# Nanobody substitutions against a bacterial nuclear transport factor 2 family protein

A tryptophan on a strand marked this site, amid small and greasy side chains from neighboring strands, a helix and a methionine-rich loop. The target was a bacterial nuclear transport factor 2 family protein, and the binder was a 116-residue nanobody. Every structure and outcome here reflects a computed view of the interface, and none was measured in a lab.

Target sequence: MRDGTVASRRIAEAFVATNSSLREFTRENMAPYFHDDVTWQAGVMRLEGIDIFIAANNQAWQTLGYPAVRDVESDAGEDFAVVGCTLAGTHELPMMGQAATGKPIAMPALLVFRLRDGRMAHLRTMTDNAGAMRVAANAG

Starting nanobody: QLQLVESGGGLVQAGGSLRLSCTASGSVVFFGWFRQGPGKEREFVAVIILNSGKTYYVDSVKGRFTISRDNAKNTLYLQMNSLKSEDTAVYYCAAPLSADPDEYYWGKGTRVTVSS

Residues were numbered sequentially along each chain, without an antibody scheme. Each variant was compared with the parent sequence, the best design up to that point.

## 1. I49M

Binder I49 rested against A55 on the target helix. The I49M variant probably bound less strongly, according to the prediction, and was dropped. Methionine also reached target N58 and Q59, but binder N51 stopped packing against target Q62, and binder D100 left target T127. The longer side chain may have disturbed the surrounding fit.

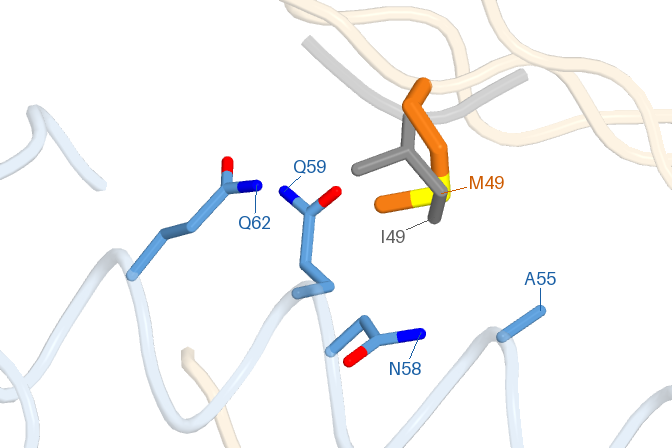
I49M is shown with the old side chain in gray, the new one in orange, and target A55, N58, Q59 and Q62 in blue. Dashes in these pictures mark polar contacts in a single prediction; some don't hold up in repeat predictions, and the text doesn't count them.

## 2. F31R, Y56H and S98T

Binder F31 covered target I52, A55, A56 and Q59. Binder Y56 touched target D51, I54 and A55 and hydrogen-bonded to N58, while binder S98 met target N129. The variant showed far poorer predicted binding and was discarded. It could not be placed reliably. Putting arginine on a largely nonpolar patch was a plausible cost, though no substitution was isolated.

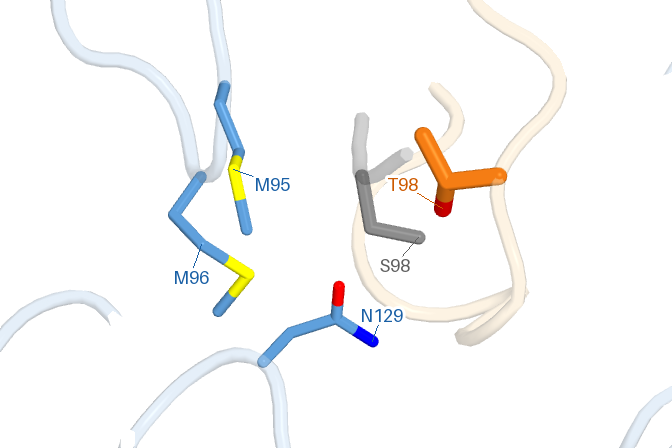
S98T is overlaid on the earlier pose, near target M95, M96 and N129.

## 3. L97F

L97, in the binder's CDR3 loop, lay against target M96, and their backbones shared a hydrogen bond. Taken on its own, L97F appeared to favor modelled binding, and it entered the parent sequence. Phenylalanine kept those interactions and added target G97, although binder D100 no longer packed against target T127. The flat ring probably covered the target loop more fully.

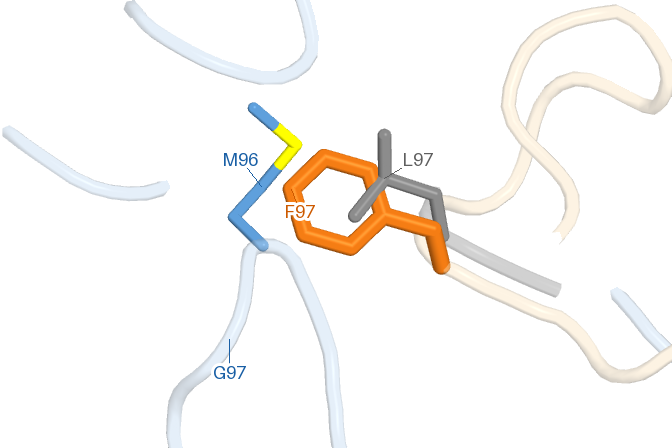
L97F is shown beside target M96 and G97.

## 4. V29I and F97T

Binder V29 grazed target Q59 and P94, while binder F97 lay across target M96 and G97. The binder bearing V29I and F97T was predicted to underperform the parent sequence by a wide margin and was dropped. No dependable pose emerged. Replacing the ring with a short, branched side chain may have loosened the hold on the loop, but V29I could also have contributed.

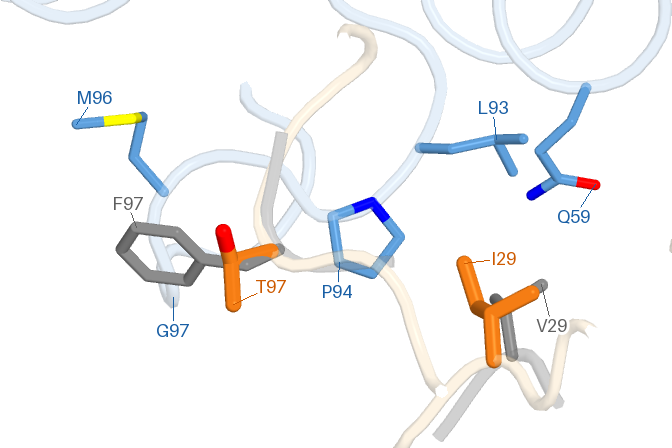
F97T and V29I are shown with target Q59, L93, P94, M96 and G97.

## 5. N51L and Y105P

Binder N51 hydrogen-bonded to target Q62, and binder Y105 brushed target G97. For the N51L and Y105P variant, predicted affinity fell sharply, so the parent sequence stood. The binder's placement was too uncertain for contacts to explain the result. Leucine's inability to make side-chain hydrogen bonds and proline's constraint on the backbone were both possible causes.

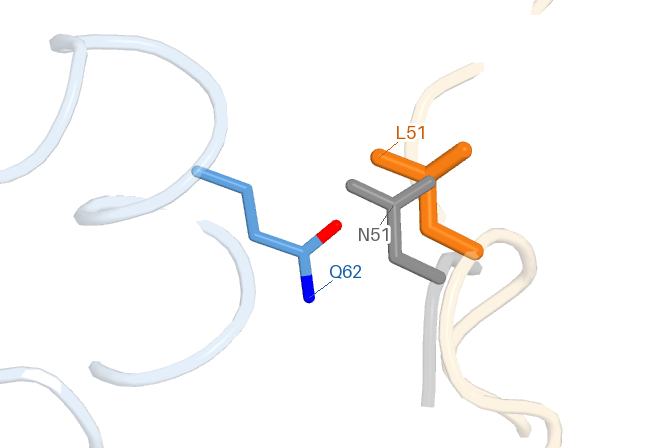
N51L is overlaid on the earlier pose, beside target Q62.

## 6. S98G, A99V and Y105M

Binder S98 touched target N129, binder A99 met target L64 and made a backbone hydrogen bond with N129, and binder Y105 skimmed target G97. In silico, the variant's affinity improved greatly, and all three substitutions joined the parent sequence.

V99 kept alanine's interactions and added target M95 and M107, while G98 made only light contact and M105 none that persisted. Binder F34 gained target M45, and binder P101 traded target A42 for A56. Better filling of a hydrophobic hollow may have helped, but this variant alone could not divide the credit.

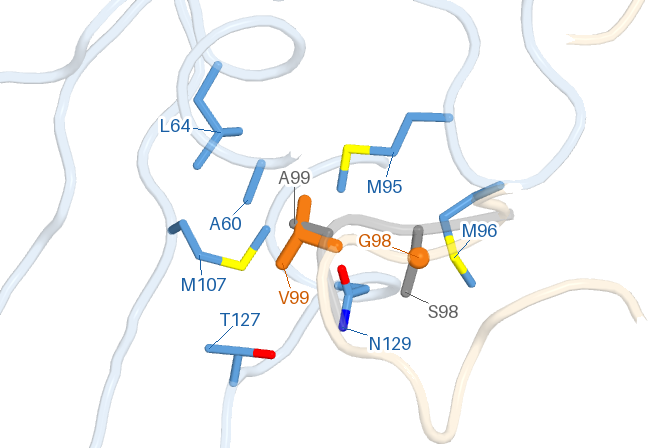
A99V and S98G are shown with target L64, M95, M96, M107 and N129.

## 7. G98Y and Y104A

Binder G98 lightly touched target M96 and N129, and binder Y104 just reached target A56. The variant was predicted to bind far less strongly and was set aside. Y98 met target A60 and made a backbone hydrogen bond with N129, but the pose shifted and binder F97 lost its hold on target M96 and G97. Making room for tyrosine may have displaced CDR3, though removing the Y104 ring could also have mattered.

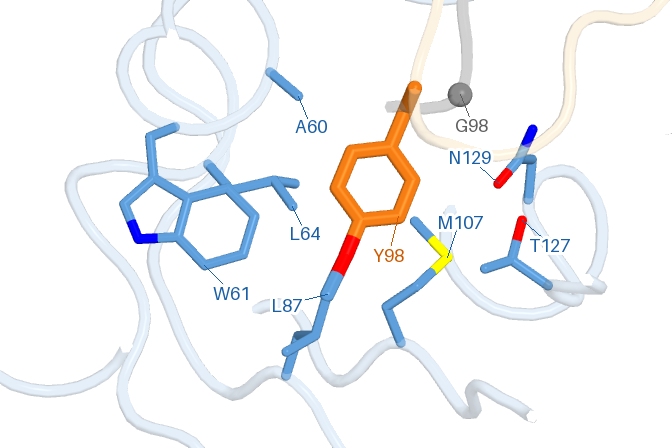
G98Y is shown near target A60, W61, L64 and N129, with the old binder overlaid on the new pose.

## 8. Y56I

Binder Y56 lay along target I54 and A55 and hydrogen-bonded to N58. The Y56I variant showed poorer computed binding, so tyrosine stayed. Isoleucine touched only target D51, and contacts gained elsewhere did not compensate. This stretch of helix seemed to suit a ring with a polar tip.

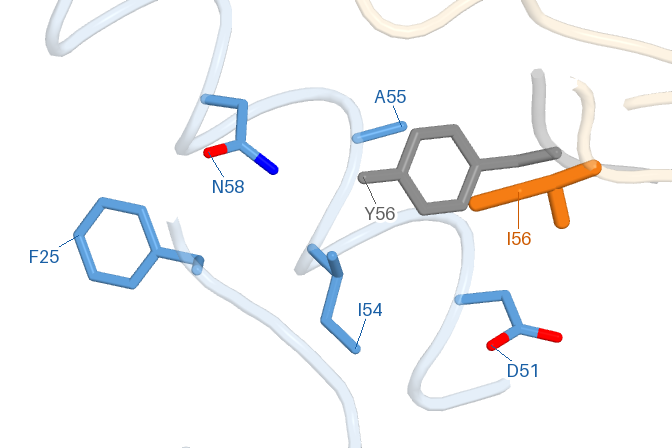
Y56I is shown with target F25, D51, I54, A55 and N58.

## 9. V99A

Binder V99 sat among target L64, M95 and M107. Taken on its own, V99A appeared to disfavor predicted binding, and valine was retained. Alanine preserved the backbone hydrogen bond with target N129 but lost M95. This reversal suggested that valine's extra nonpolar bulk had supplied part of the gain in variant 6.

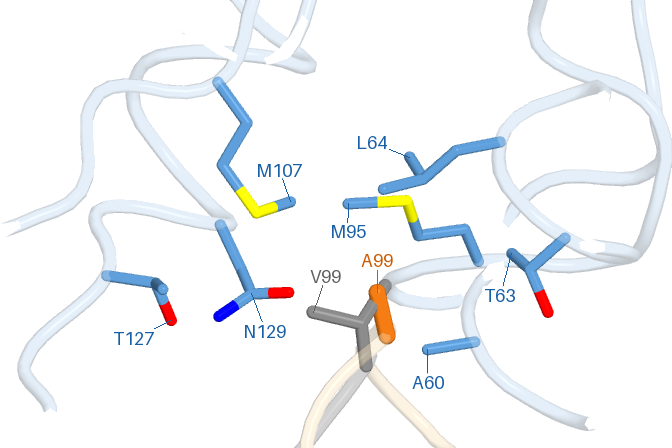
V99A is shown with target L64, M95, M107 and N129.

## 10. I49S and G98Y

Binder I49 contacted target A55, and binder G98 grazed target M96 and N129. The binder bearing I49S and G98Y greatly underperformed the parent sequence in the prediction and was dropped. Serine left A55 and only brushed target Q62, while tyrosine pressed against M96 and N129. Binder V99 lost target M95, and the salt bridge from binder K54 to target E24 broke. Either thinner helix packing or crowding in CDR3 could have been responsible.

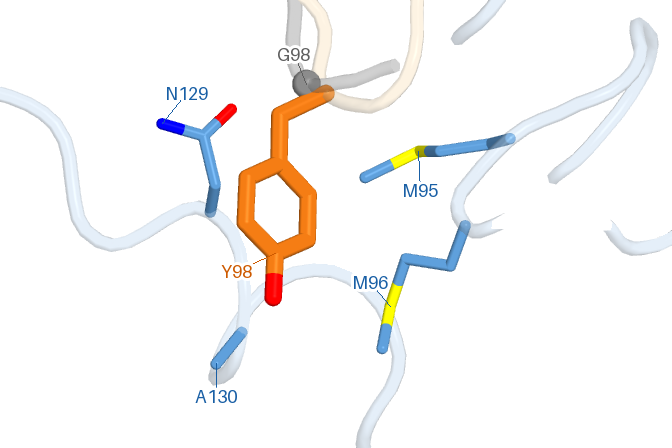
G98Y is shown beside target M95, M96, N129 and A130.

## 11. F97L, G98A and D100Y

Binder F97 covered target M96 and G97, binder G98 skimmed target M96 and N129, and binder D100 hydrogen-bonded to target T127. For this variant, expected affinity fell steeply, leaving the parent sequence unchanged.

L97 kept only the backbone hydrogen bond, A98 leaned on target N129, and Y100 met target W40, T125 and T127. Lost loop packing and added bulk at position 98 were plausible costs, and the tyrosine's own effect could not be separated.

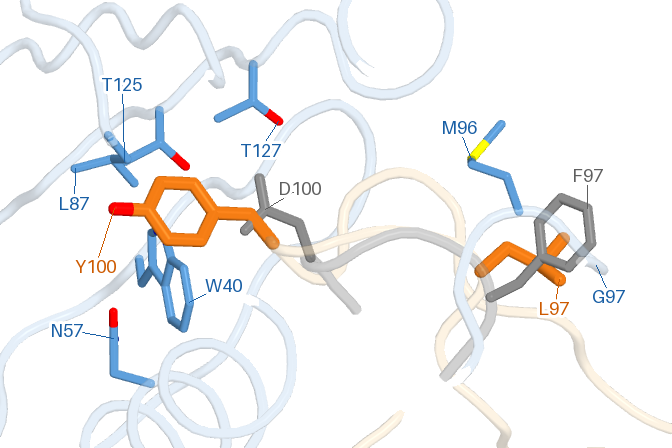
D100Y and F97L are shown with target W40, M96, G97, T125 and T127.

## 12. L50D, G98Y and V99A

Binder L50 touched target L93, binder G98 lay lightly by target M96 and N129, and binder V99 nestled among target L64, M95 and M107. In silico, affinity declined steeply, and the variant was discarded.

D50 exchanged its nonpolar contact for a backbone hydrogen bond with target Q59, Y98 met target A60 and N129, and A99 moved to target A42. Hydrogen bonds to target N58 and Q62 were lost. The tyrosine may have pushed position 99 from its hollow, compounding the cost of V99A.

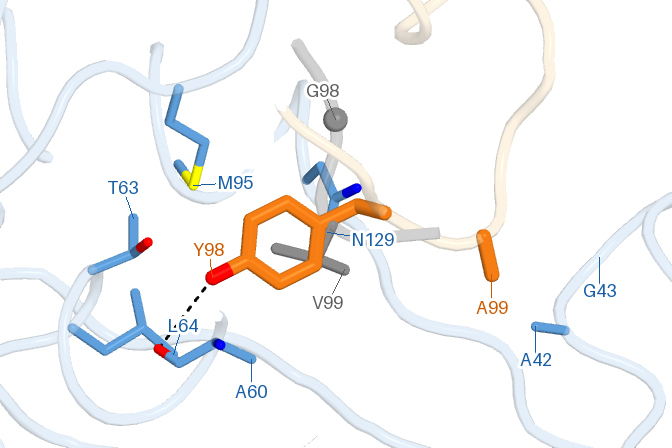
V99A and G98Y are shown near target A42, A60, L64 and N129, with the old binder overlaid on the new pose.

## 13. P101Y

Binder P101 fitted against target W40, L47 and A56. The P101Y variant probably bound much less strongly, as modelled, and proline stayed. Tyrosine gained target A42 and M45 but gave up L47, and binder V99 lost target M95. Proline's compact, rigid ring may have held CDR3 in a shape suited to this surface.

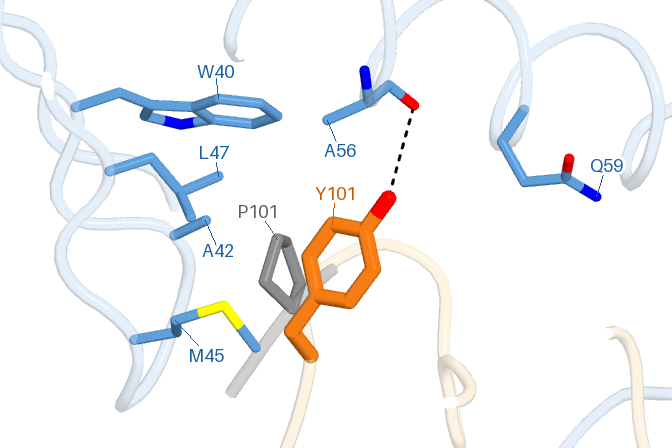
P101Y is shown with target W40, A42, M45, L47 and A56.

## 14. G98D

Binder G98 made only glancing contact with target M96 and N129. The G98D variant showed much poorer predicted binding and was dropped. Aspartate settled against N129, while binder V99 lost target M95 and binder P101 lost target A56. This single substitution suggested that glycine's small size, lack of charge or backbone freedom let its neighbors seat well.

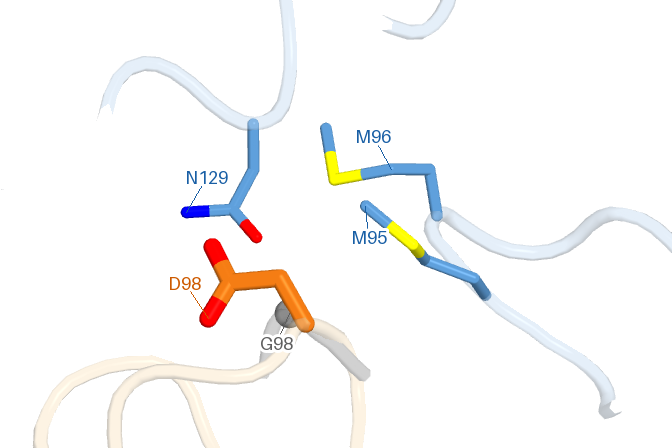
G98D is shown beside target M95, M96 and N129.

## 15. D100P

Binder D100 formed a hydrogen bond with target T127. Taken on its own, D100P appeared to disfavor computed binding strongly and was not kept. Proline touched target W40 and T127 without that bond, while binder F97 lost target G97 and binder V99 lost target M107. A proline directly before P101 may have made the loop too stiff.

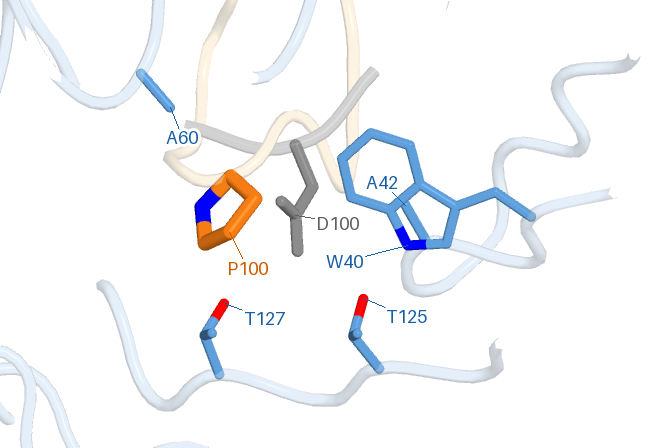
D100P is shown with target W40, A42, A60, T125 and T127.

## 16. V99F and P101V

Binder V99 contacted target L64, M95 and M107, and binder P101 contacted target W40, L47 and A56. The binder bearing V99F and P101V was predicted to perform far below the parent sequence and was set aside. F99 added target A60, W61, L87 and T127 but missed M95, and V101 swapped target A56 for M45. The broader contact did not explain the decline; an oversized ring or the loss of proline's rigidity might have.

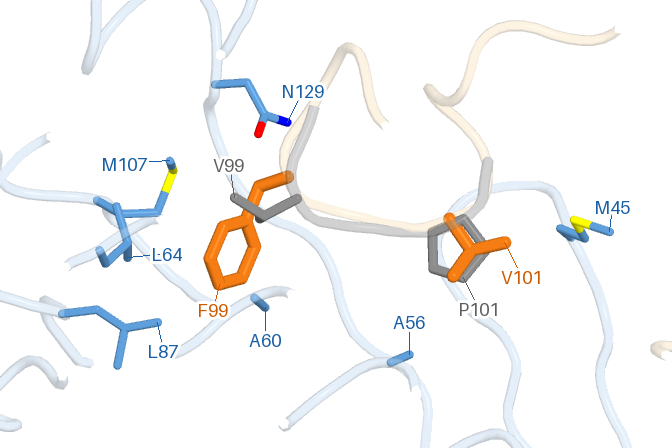
V99F and P101V are shown with target M45, A56, A60, L64, L87 and M107.

## 17. L50F and D100Y

Binder L50 rested on target L93, and binder D100 hydrogen-bonded to target T127. For the L50F and D100Y variant, predicted affinity rose, and both substitutions entered the parent sequence.

F50 kept L93 and gained a backbone hydrogen bond with target Q59. Y100 lay against target W40, A56, N57, A60 and T127 and hydrogen-bonded to N57. Bridging strands and helix may have outweighed a lost hydrogen bond to target Q62, though neither substitution was tested alone. D100Y had sat differently in variant 11, so its value probably depended on its neighbors.

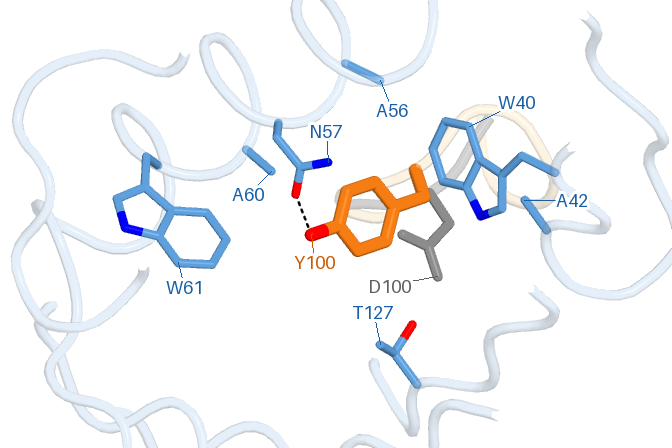
D100Y is shown with target W40, A56, N57, A60 and T127.

## 18. F97Y

Binder F97 lay over target M96 and G97, with its backbone hydrogen-bonded to that of M96. In silico, the F97Y variant's affinity was about on par with the parent sequence, which was retained. Tyrosine preserved the M96 interactions but not the G97 contact. An aromatic ring on M96 seemed sufficient, with no evident benefit from the hydroxyl.

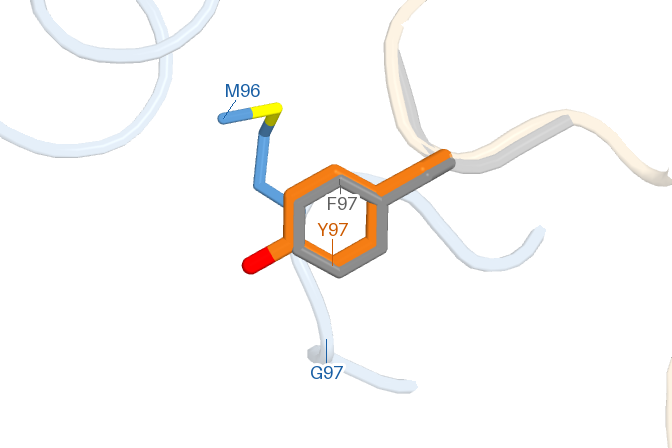
F97Y is shown beside target M96 and G97.

## The final design and what the target favored

The best design was variant 17, carrying L50F, L97F, S98G, A99V, D100Y and Y105M. Its predicted binding was far better than that of the start, and its interface was modelled with confidence.

Final nanobody: QLQLVESGGGLVQAGGSLRLSCTASGSVVFFGWFRQGPGKEREFVAVIIFNSGKTYYVDSVKGRFTISRDNAKNTLYLQMNSLKSEDTAVYYCAAPFGVYPDEYMWGKGTRVTVSS

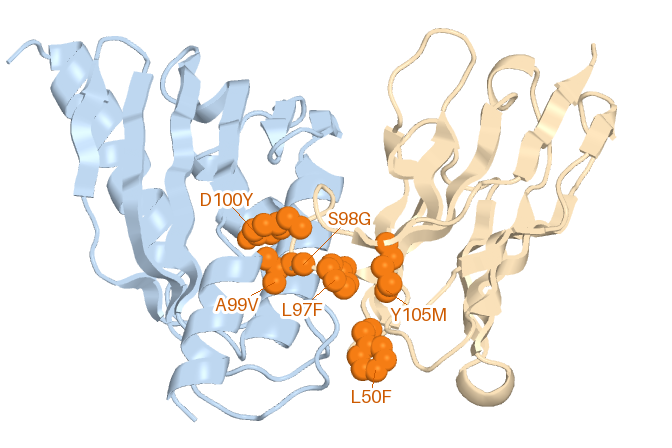
The final complex is shown with the target in pale blue, the binder in pale orange, and side chains that differ from the start as orange spheres.

The predictions favored a closely fitted, largely hydrophobic CDR3. This meant an aromatic residue at binder position 97 against target M96, glycine at 98, valine at 99 among target L64, M95 and M107, and proline at 101 against target W40 and L47. In that setting, tyrosine at 100 reaching target W40 and N57 was favored together with phenylalanine at 50. Along the target helix, the predictions preferred binder I49 on target A55 and binder Y56 bonded to target N58. Binder F31 also covered that helix, although it was never changed alone.

The predictions disfavored aspartate at binder position 98, alanine at 99, proline at 100 and tyrosine at 101. Every variant that replaced G98 or P101, or removed the ring at 97, fared far worse, though often alongside other substitutions. Extra contacts generally failed to help when they came at the expense of the hold on the target loop from M95 to G97.